The target was UPF0301 protein EWM59_09385, from Cytophagales.

Target sequence: MKAGKGKLLIAEPFLGDPNFERSVVLLCEHNAQGSFGLVLNQTTNLHLDDVIENVYGELPLFIGGPVEQNTLHFIHRLGNQIEGAVDIGNGIYWSGDFENIKTLINIGKVSEKDIRLFIGYSGWSAGQLADEMNRNSWIVSETDAHFIFDTPADQFWRAILKRMGGEYKVLSNYPTDPRLN

Starting minibinder sequence: MSAETFSELLDDLLRLQNGELTPEEVEEHYKKYEDFINTPEGKEFFKKYGGDGWLERLAKKIVELLKEKVEELKQ

Predicted complex (target, then binder):
């Protein structure tokens, strides 16, 4: 399967890059000039209300990648309720008017089941992802909003491999370093 | 320079939480991080990249969490 917008990049268990060990990346953009992705399963103990004033809900912050960690990004399943959101397929939307998001959080209409927020992002320059694919660094999979928002982050890498079945289900059972899951 | 220091601060938090750094290794960095937050260079970084002050609040929260985790691990 080829990499594409709205698809997942699943790190091979023996990738060797500590920034992406057992990572699952959602591609938000993918074109001839490069790619933009968000690591879906790198958690923190930080919450949105720790950093944004007048937000009345504990939404966890994730690490989207090592690039520009002075920036905040988000994906959601809210569709056209969020002005300017980019439809990346299968019920998944990227970005949009952040004030819309804050309002929905504050009136109790949005929770972590609907949105995920990220510090920084993952970027590939032109040709870089293709080279990594040629080295078998990534497994590509389809996804949707239900899988992304309804699967616990600490189960995510194993869960997507189990869903793919066959040899990927076998990979999902490989042990990690005892200090990591 | 300032963006690099911010990334190091966040990286230290993540690595400490994952058992990849010792409390002592993180403590060696406290002055650098406190200086980053409190110097004119740090304030300029936060102003340039963190409208509404969110980035400064994030940096301060990370330092707080680092210190709390270090104290927890030393007990």
């Amino acid at each position: 399967m080829k990499a594409g917008k709205g698809k997942l990049l699943i790190a091979e268990p023996f990738l060797g890059d500590p920034n992406f060990e057992r990572s699952v990346v959602l591609l938000c953009e993918h074109n001839a000039q490069g790619s933009f992705g968000l690591v879906l399963n790198q958690t923190t103990n930080l919450h949105l209300d720790d950093v944004i004033e007048n937000v009345y809900g504990e939404l966890p912050l994730f690490i989207g990648g090592p690039v520009e960690q002075n920036t905040l990004h988000f994906i959601h399943r809210l569709g056209n309720q969020i002005e300017g959101a980019v439809d990346i397929g299968n019920g998944i939307y990227w970005s949009g008017d952040f004030e819309n998001i804050k309002t929905l959080i504050n009136i109790g209409k949005v929770s972590e089941k609907d949105i995920r927020l990220f510090i920084g992002y993952s970027g590939w320059s032109a040709g870089q992802l293709a080279d990594e694919m040629n080295r078998n660094s990534w497994i590509v999979s389809e996804t949707d909003a239900h899988f992304i928002f309804d699967t616990p982050a600490d189960q995510f890498w194993r869960a997507i491999l189990k869903r793919m079945g066959g040899e990927y289900k076998v990979l999902s059972n490989y042990p990690t370093d005892p200090r990591l899951n | 320079m300032s963006a690099e220091t911010f990334s190091e601060l966040l990286d230290d938090l993540l690595r400490l939480q994952n058992g990849e750094l010792t409390p002592e290794e993180v403590e060696e960095h406290y002055k650098k991080y406190e200086d980053f937050i409190n110097t004119p260079e740090g304030k300029e970084f936060f102003k340039k990249y963190g409208g509404d002050g969110w980035l400064e609040r994030l940096a301060k929260k990370i330092v707080e969490l680092l210190k709390e985790k270090v104290e927890e691990l030393k007990q």

All structures and binding changes described here were predicted computationally, and none was confirmed by measurement.

## Mutant 1: Y49T/K61Y

The double mutant Y49T/K61Y was a far poorer predicted binder than the start, which remained the working design. In binder helix 3, threonine touched target N70 as tyrosine had. In helix 4, Y61 still lay against target L46 and D50, but its uncharged ring could not keep lysine's salt bridge to D50. Binder L65 also lost touch with target N45 and L46. The missing charge pair is a plausible cause, although neither substitution was tested alone.

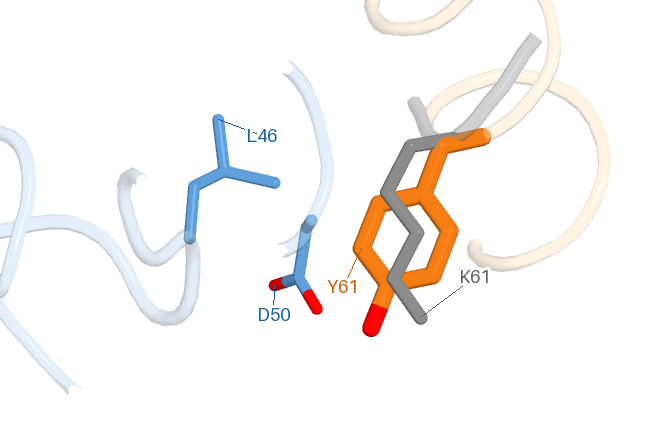
K61Y beside target L46 and D50, with the old side chain gray, the new one orange and target residues blue. In every panel, a dashed line is a polar contact in that particular model; the text counts only contacts that most of the models share.

## Mutant 2: F45Y

F45Y, in helix 3, left predicted binding about the same and was not kept. Phenylalanine had only grazed target N70, whereas tyrosine, with its added hydroxyl, formed a hydrogen bond to it. Binder F6, W54 and L65 meanwhile lost contact with target N70, V51 and N45, respectively, which may have offset the new bond.

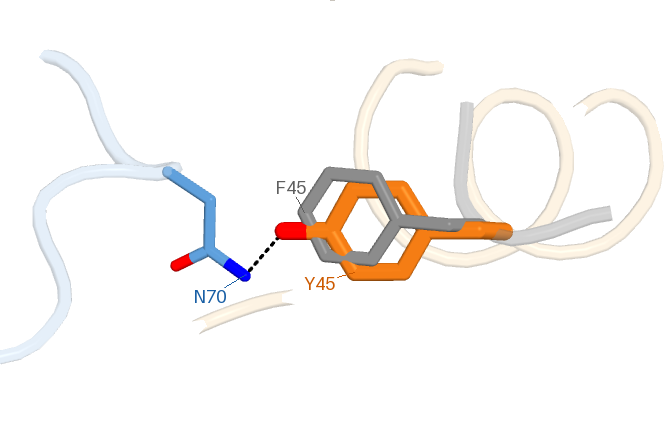
F45Y beside target N70.

## Mutant 3: E20K

The calculation was indifferent to E20K, a charge reversal in a binder loop, and the working design stood. A faint contact with target L180 gave way to a salt bridge with target E21, while binder F6 parted from target N70. Charge pairs on loops often add little because water competes for both partners, as it may have here.

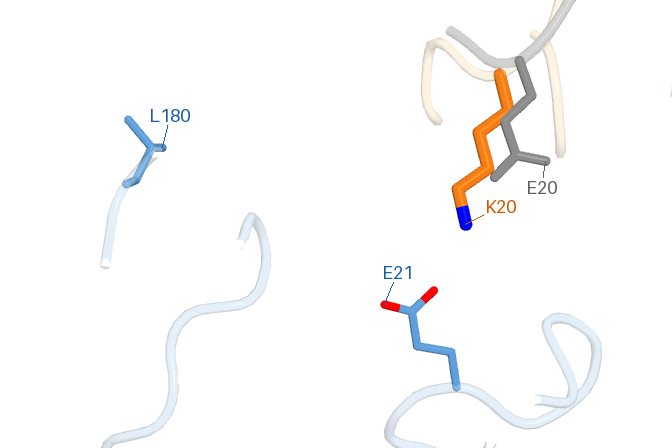
E20K with target E21 and L180.

## Mutant 4: L66F

L66F, in helix 4, was predicted to boost binding and entered the working design. Neither side chain made lasting contact with the target, so the effect was presumably indirect. Binder L14 gained contact with target Q42, and binder Q17 settled against target T44 and hydrogen-bonded to the T43 backbone. Binder F6, L10 and L65 lost contact with target N70, I63 and N45, respectively. The larger ring may have shifted how the helices sat on the target.

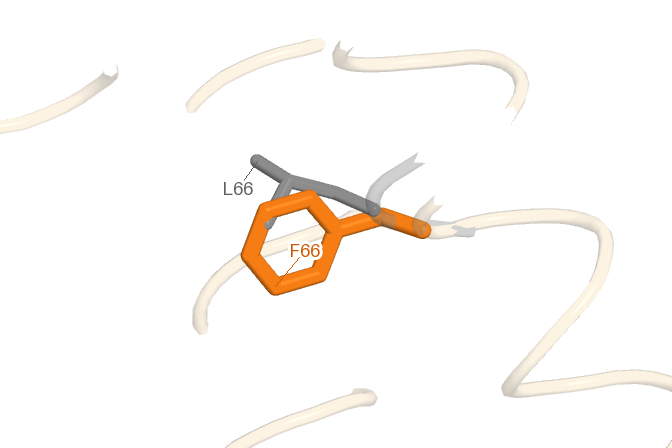
L66F, with no target residue close enough to draw.

## Mutant 5: I62Y

Made on the new working design, I62Y was strongly disfavored by the calculation and was dropped. Both side chains met target L46 from helix 4. Binder L10 regained target I63, while binder L14 lost target Q42. These small exchanges do not explain so large a decline, though a bulky ring with a polar tip may fit poorly beside the target's leucine.

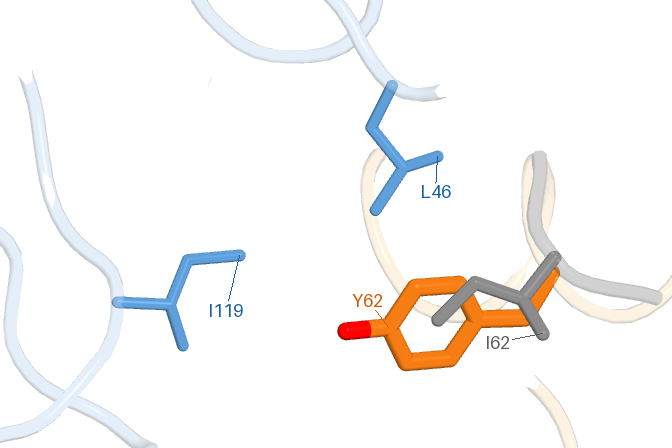
I62Y near target L46 and I119.

## Mutant 6: F6L/F45Y

F6L/F45Y gave a better predicted binder, and both substitutions joined L66F in the working design. In helix 1, F6 had touched target Q69, whereas the smaller leucine reached both Q69 and N70. Position 45 had no persistent target contact before or after. The backbone of binder Y49 gained a hydrogen bond to target N70, and binder R57 lost its salt bridge to target E53. F45Y alone had been neutral, which hints at a role for F6L, but that comparison lacked L66F, so the credit stays with the pair.

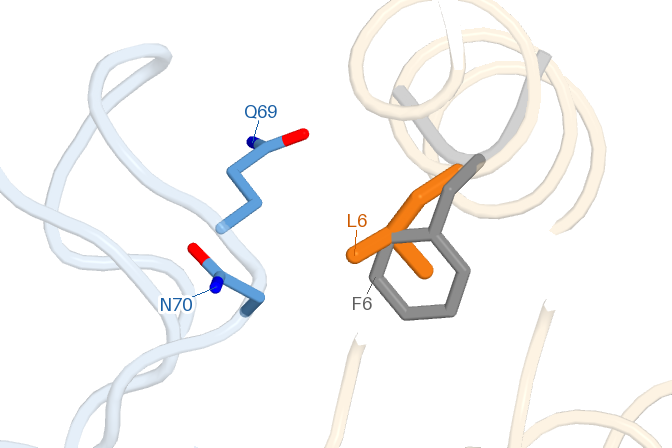
F6L beside target Q69 and N70.

## Mutant 7: L58V

Shortening a helix 4 side chain with L58V made little difference to predicted binding, and leucine stayed. It had reached the hydrophobic target residues L46, V51 and I119, of which valine retained only V51. Binder K61 lost its salt bridge to target D50, but binder R57 recovered its bridge to target E53, and binder L13 met target T44. These gains may have compensated for the shorter reach.

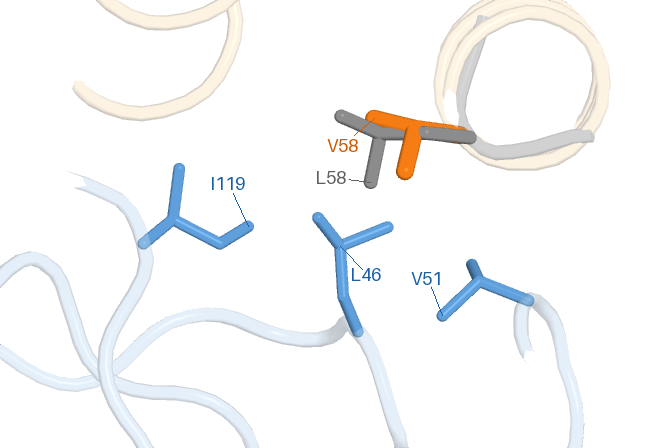
L58V with target L46, V51 and I119.

## Mutant 8: G42A

The calculation favored G42A, in helix 3, and it was carried forward. Neither residue engaged the target consistently. Elsewhere, binder S7 and Y45 gained hydrogen bonds to target Q69 and N70, respectively, and binder R57 regained its salt bridge to target E53, while binder Y49 lost its backbone bond to N70. Alanine supports a helix better than flexible glycine, so it may have steadied the segment carrying Y45.

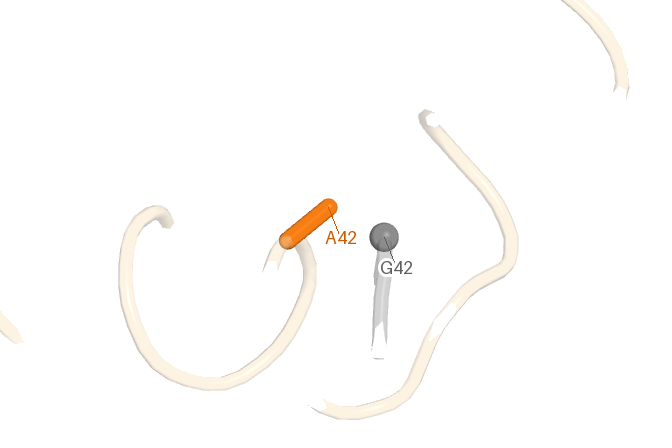
G42A, with no target residue near enough to show.

## Mutant 9: L13M

With L13M, in helix 1, predicted binding was essentially level with that of the new working design, which was retained. Methionine kept leucine's contact with target L46 and extended to T44, but binder L58 lost touch with L46. The longer chain seems to have traded one contact for another.

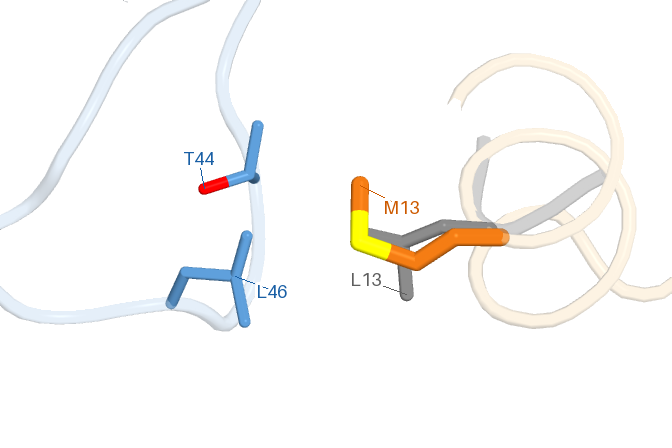
L13M beside target T44 and L46.

## Mutant 10: T5V

T5V was neither favored nor disfavored by the calculation and was set aside. It replaced a hydroxyl with a methyl group at a helix 1 position where neither residue had a regular partner on the target, which probably explains the lack of effect.

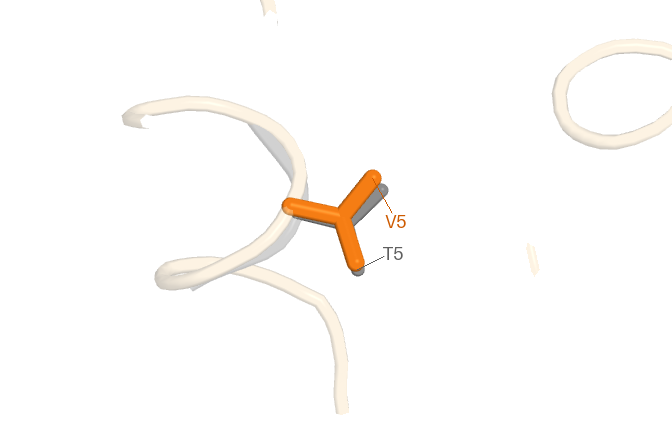
T5V, with no target residue within drawing range.

## Mutant 11: L14I

The helix 1 substitution L14I produced a comparable predicted binder and was not adopted. Leucine had rested against target Q42 and I63, while isoleucine, which branches closer to the backbone, only brushed Q42, T43, T44 and I63. Close packing at this spot therefore appeared to be dispensable.

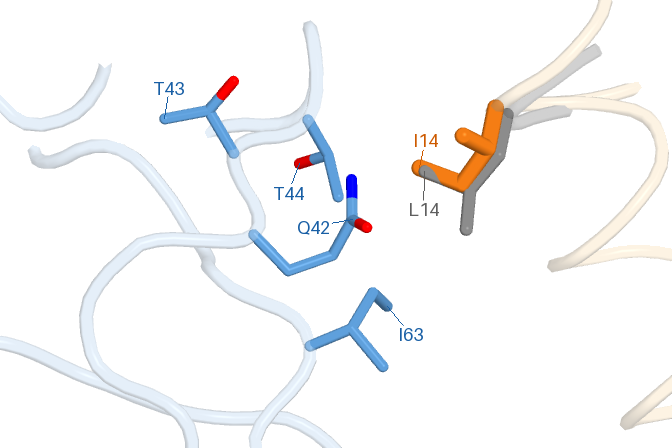
L14I with target Q42, T43, T44 and I63.

## Mutant 12: W54L

W54L, in helix 4, was predicted to diminish binding sharply, so tryptophan stayed. Its broad ring had spanned target V51, I52, N70, T71 and L72, and leucine no longer reached I52 or L72. Binder S7 and Y45 also lost their hydrogen bonds to target Q69 and N70, and binder L10 left target I119, although binder Y49 regained its backbone bond to N70. The spread of these losses suggests that tryptophan both covered hydrophobic surface and helped seat the other helices.

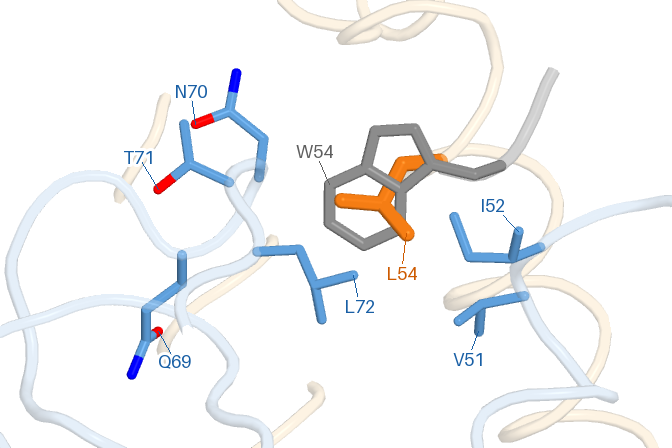
W54L among target V51, I52, Q69, N70, T71 and L72.

## Mutant 13: T39S

Predicted binding held steady with T39S, and the working design was unchanged. The substitution removed a methyl group from a binder loop while preserving the hydroxyl. Neither residue stayed in contact with the target, consistent with a position that mattered little to the interface.

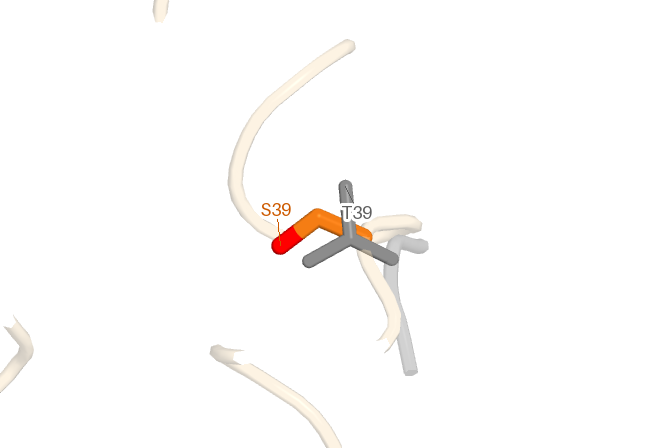
T39S, with no target residue close enough to appear.

## Mutant 14: L6N/L10T

L6N/L10T, which made two helix 1 positions polar, was a poorer predicted binder and was discarded. Binder L6 had nestled against target Q69 and N70, and asparagine instead hydrogen-bonded to the Q69 backbone. Binder L10 had touched target Q69 and I119, whereas threonine touched I63 and Q69 and hydrogen-bonded to the latter. Polar groups must shed water to form such bonds, so the gain may not have repaid the lost nonpolar packing. Neither substitution was isolated.

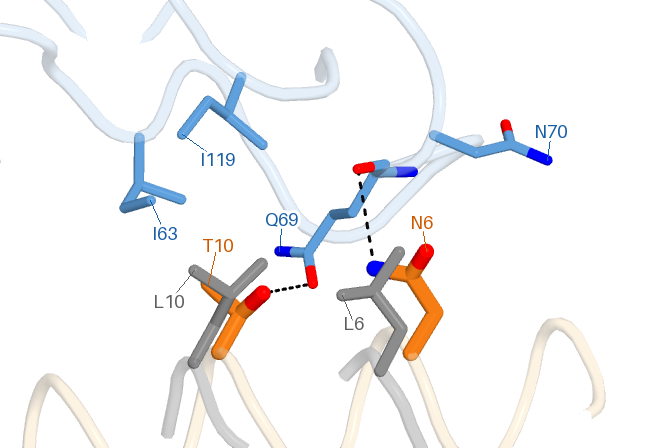
L6N/L10T with target I63, Q69, N70 and I119.

## Mutant 15: L55W

The calculation strongly disfavored L55W, in helix 4, and leucine was retained. Tryptophan added target Q69 to leucine's contact with N70. However, binder L6 lost touch with N70, and binder S7 and Y45 lost their hydrogen bonds to this target loop. The large ring probably crowded out neighbors that already fitted there.

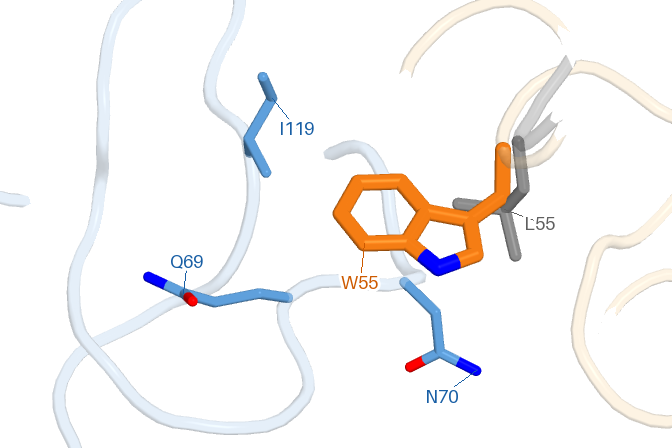
L55W near target Q69, N70 and I119.

## Mutant 16: L55A/L58F

L55A/L58F, also in helix 4, was predicted to diminish binding greatly and was not kept. Alanine lost leucine's contact with target N70, while F58 met the same target residues as before, L46, V51 and I119. Binder L10 and L14 lost target I119 and Q42, respectively, and binder Y45 lost its hydrogen bond to N70. A gap at one position and extra bulk at the other may have disturbed the fit, but their effects cannot be separated.

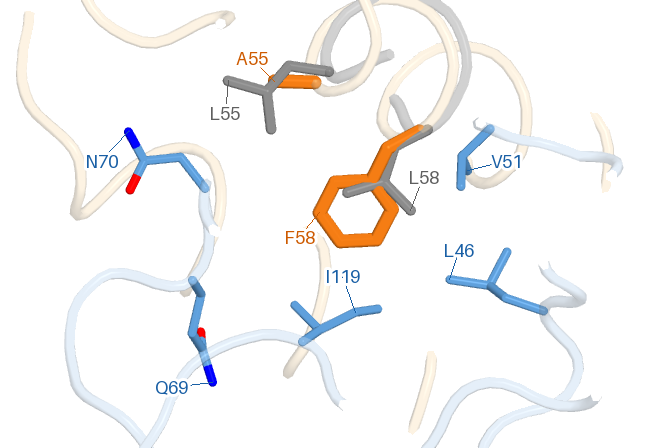
L55A/L58F with target L46, V51, Q69, N70 and I119.

## The resulting design

The best design combined F6L/G42A/F45Y/L66F. It was a far better predicted binder than the start, and its interface was modelled with confidence.

Final sequence: MSAETLSELLDDLLRLQNGELTPEEVEEHYKKYEDFINTPEAKEYFKKYGGDGWLERLAKKIVELFKEKVEELKQ

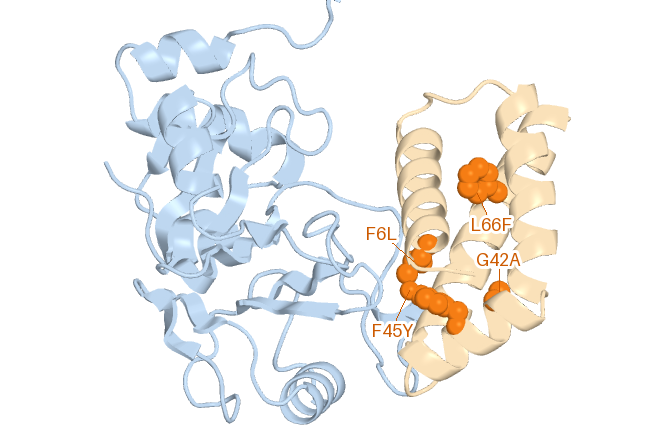
The whole final complex, with the target pale blue, the binder pale orange and side chains that differ from the start as orange spheres.

## What the predictions favor

The predictions favor a hydrophobic face on binder helix 4, with a broad aromatic W54 reaching target I52 and L72, a medium-sized L55 beside target N70, and aliphatic residues at 58 and 62 facing the target patch of L46, V51 and I119. Positive charges at binder 57 and 61 complement target E53 and D50, although neither salt bridge was indispensable.

On helix 1, they favor leucines at 6 and 10 against the target loop around Q69. Hydrogen bonds accompany this packing, from binder S7 to target Q69, binder Y45 to target N70, and binder Q17 to the target backbone at T43 and N45. Away from direct contact, alanine at binder 42 and phenylalanine at 66 are preferred.

Modest nonpolar exchanges at binder 13, 14 and 58 were tolerated. The changes to avoid are shrinking W54, placing a large aromatic at 55 or 62, and the combinations L6N/L10T, Y49T/K61Y and L55A/L58F.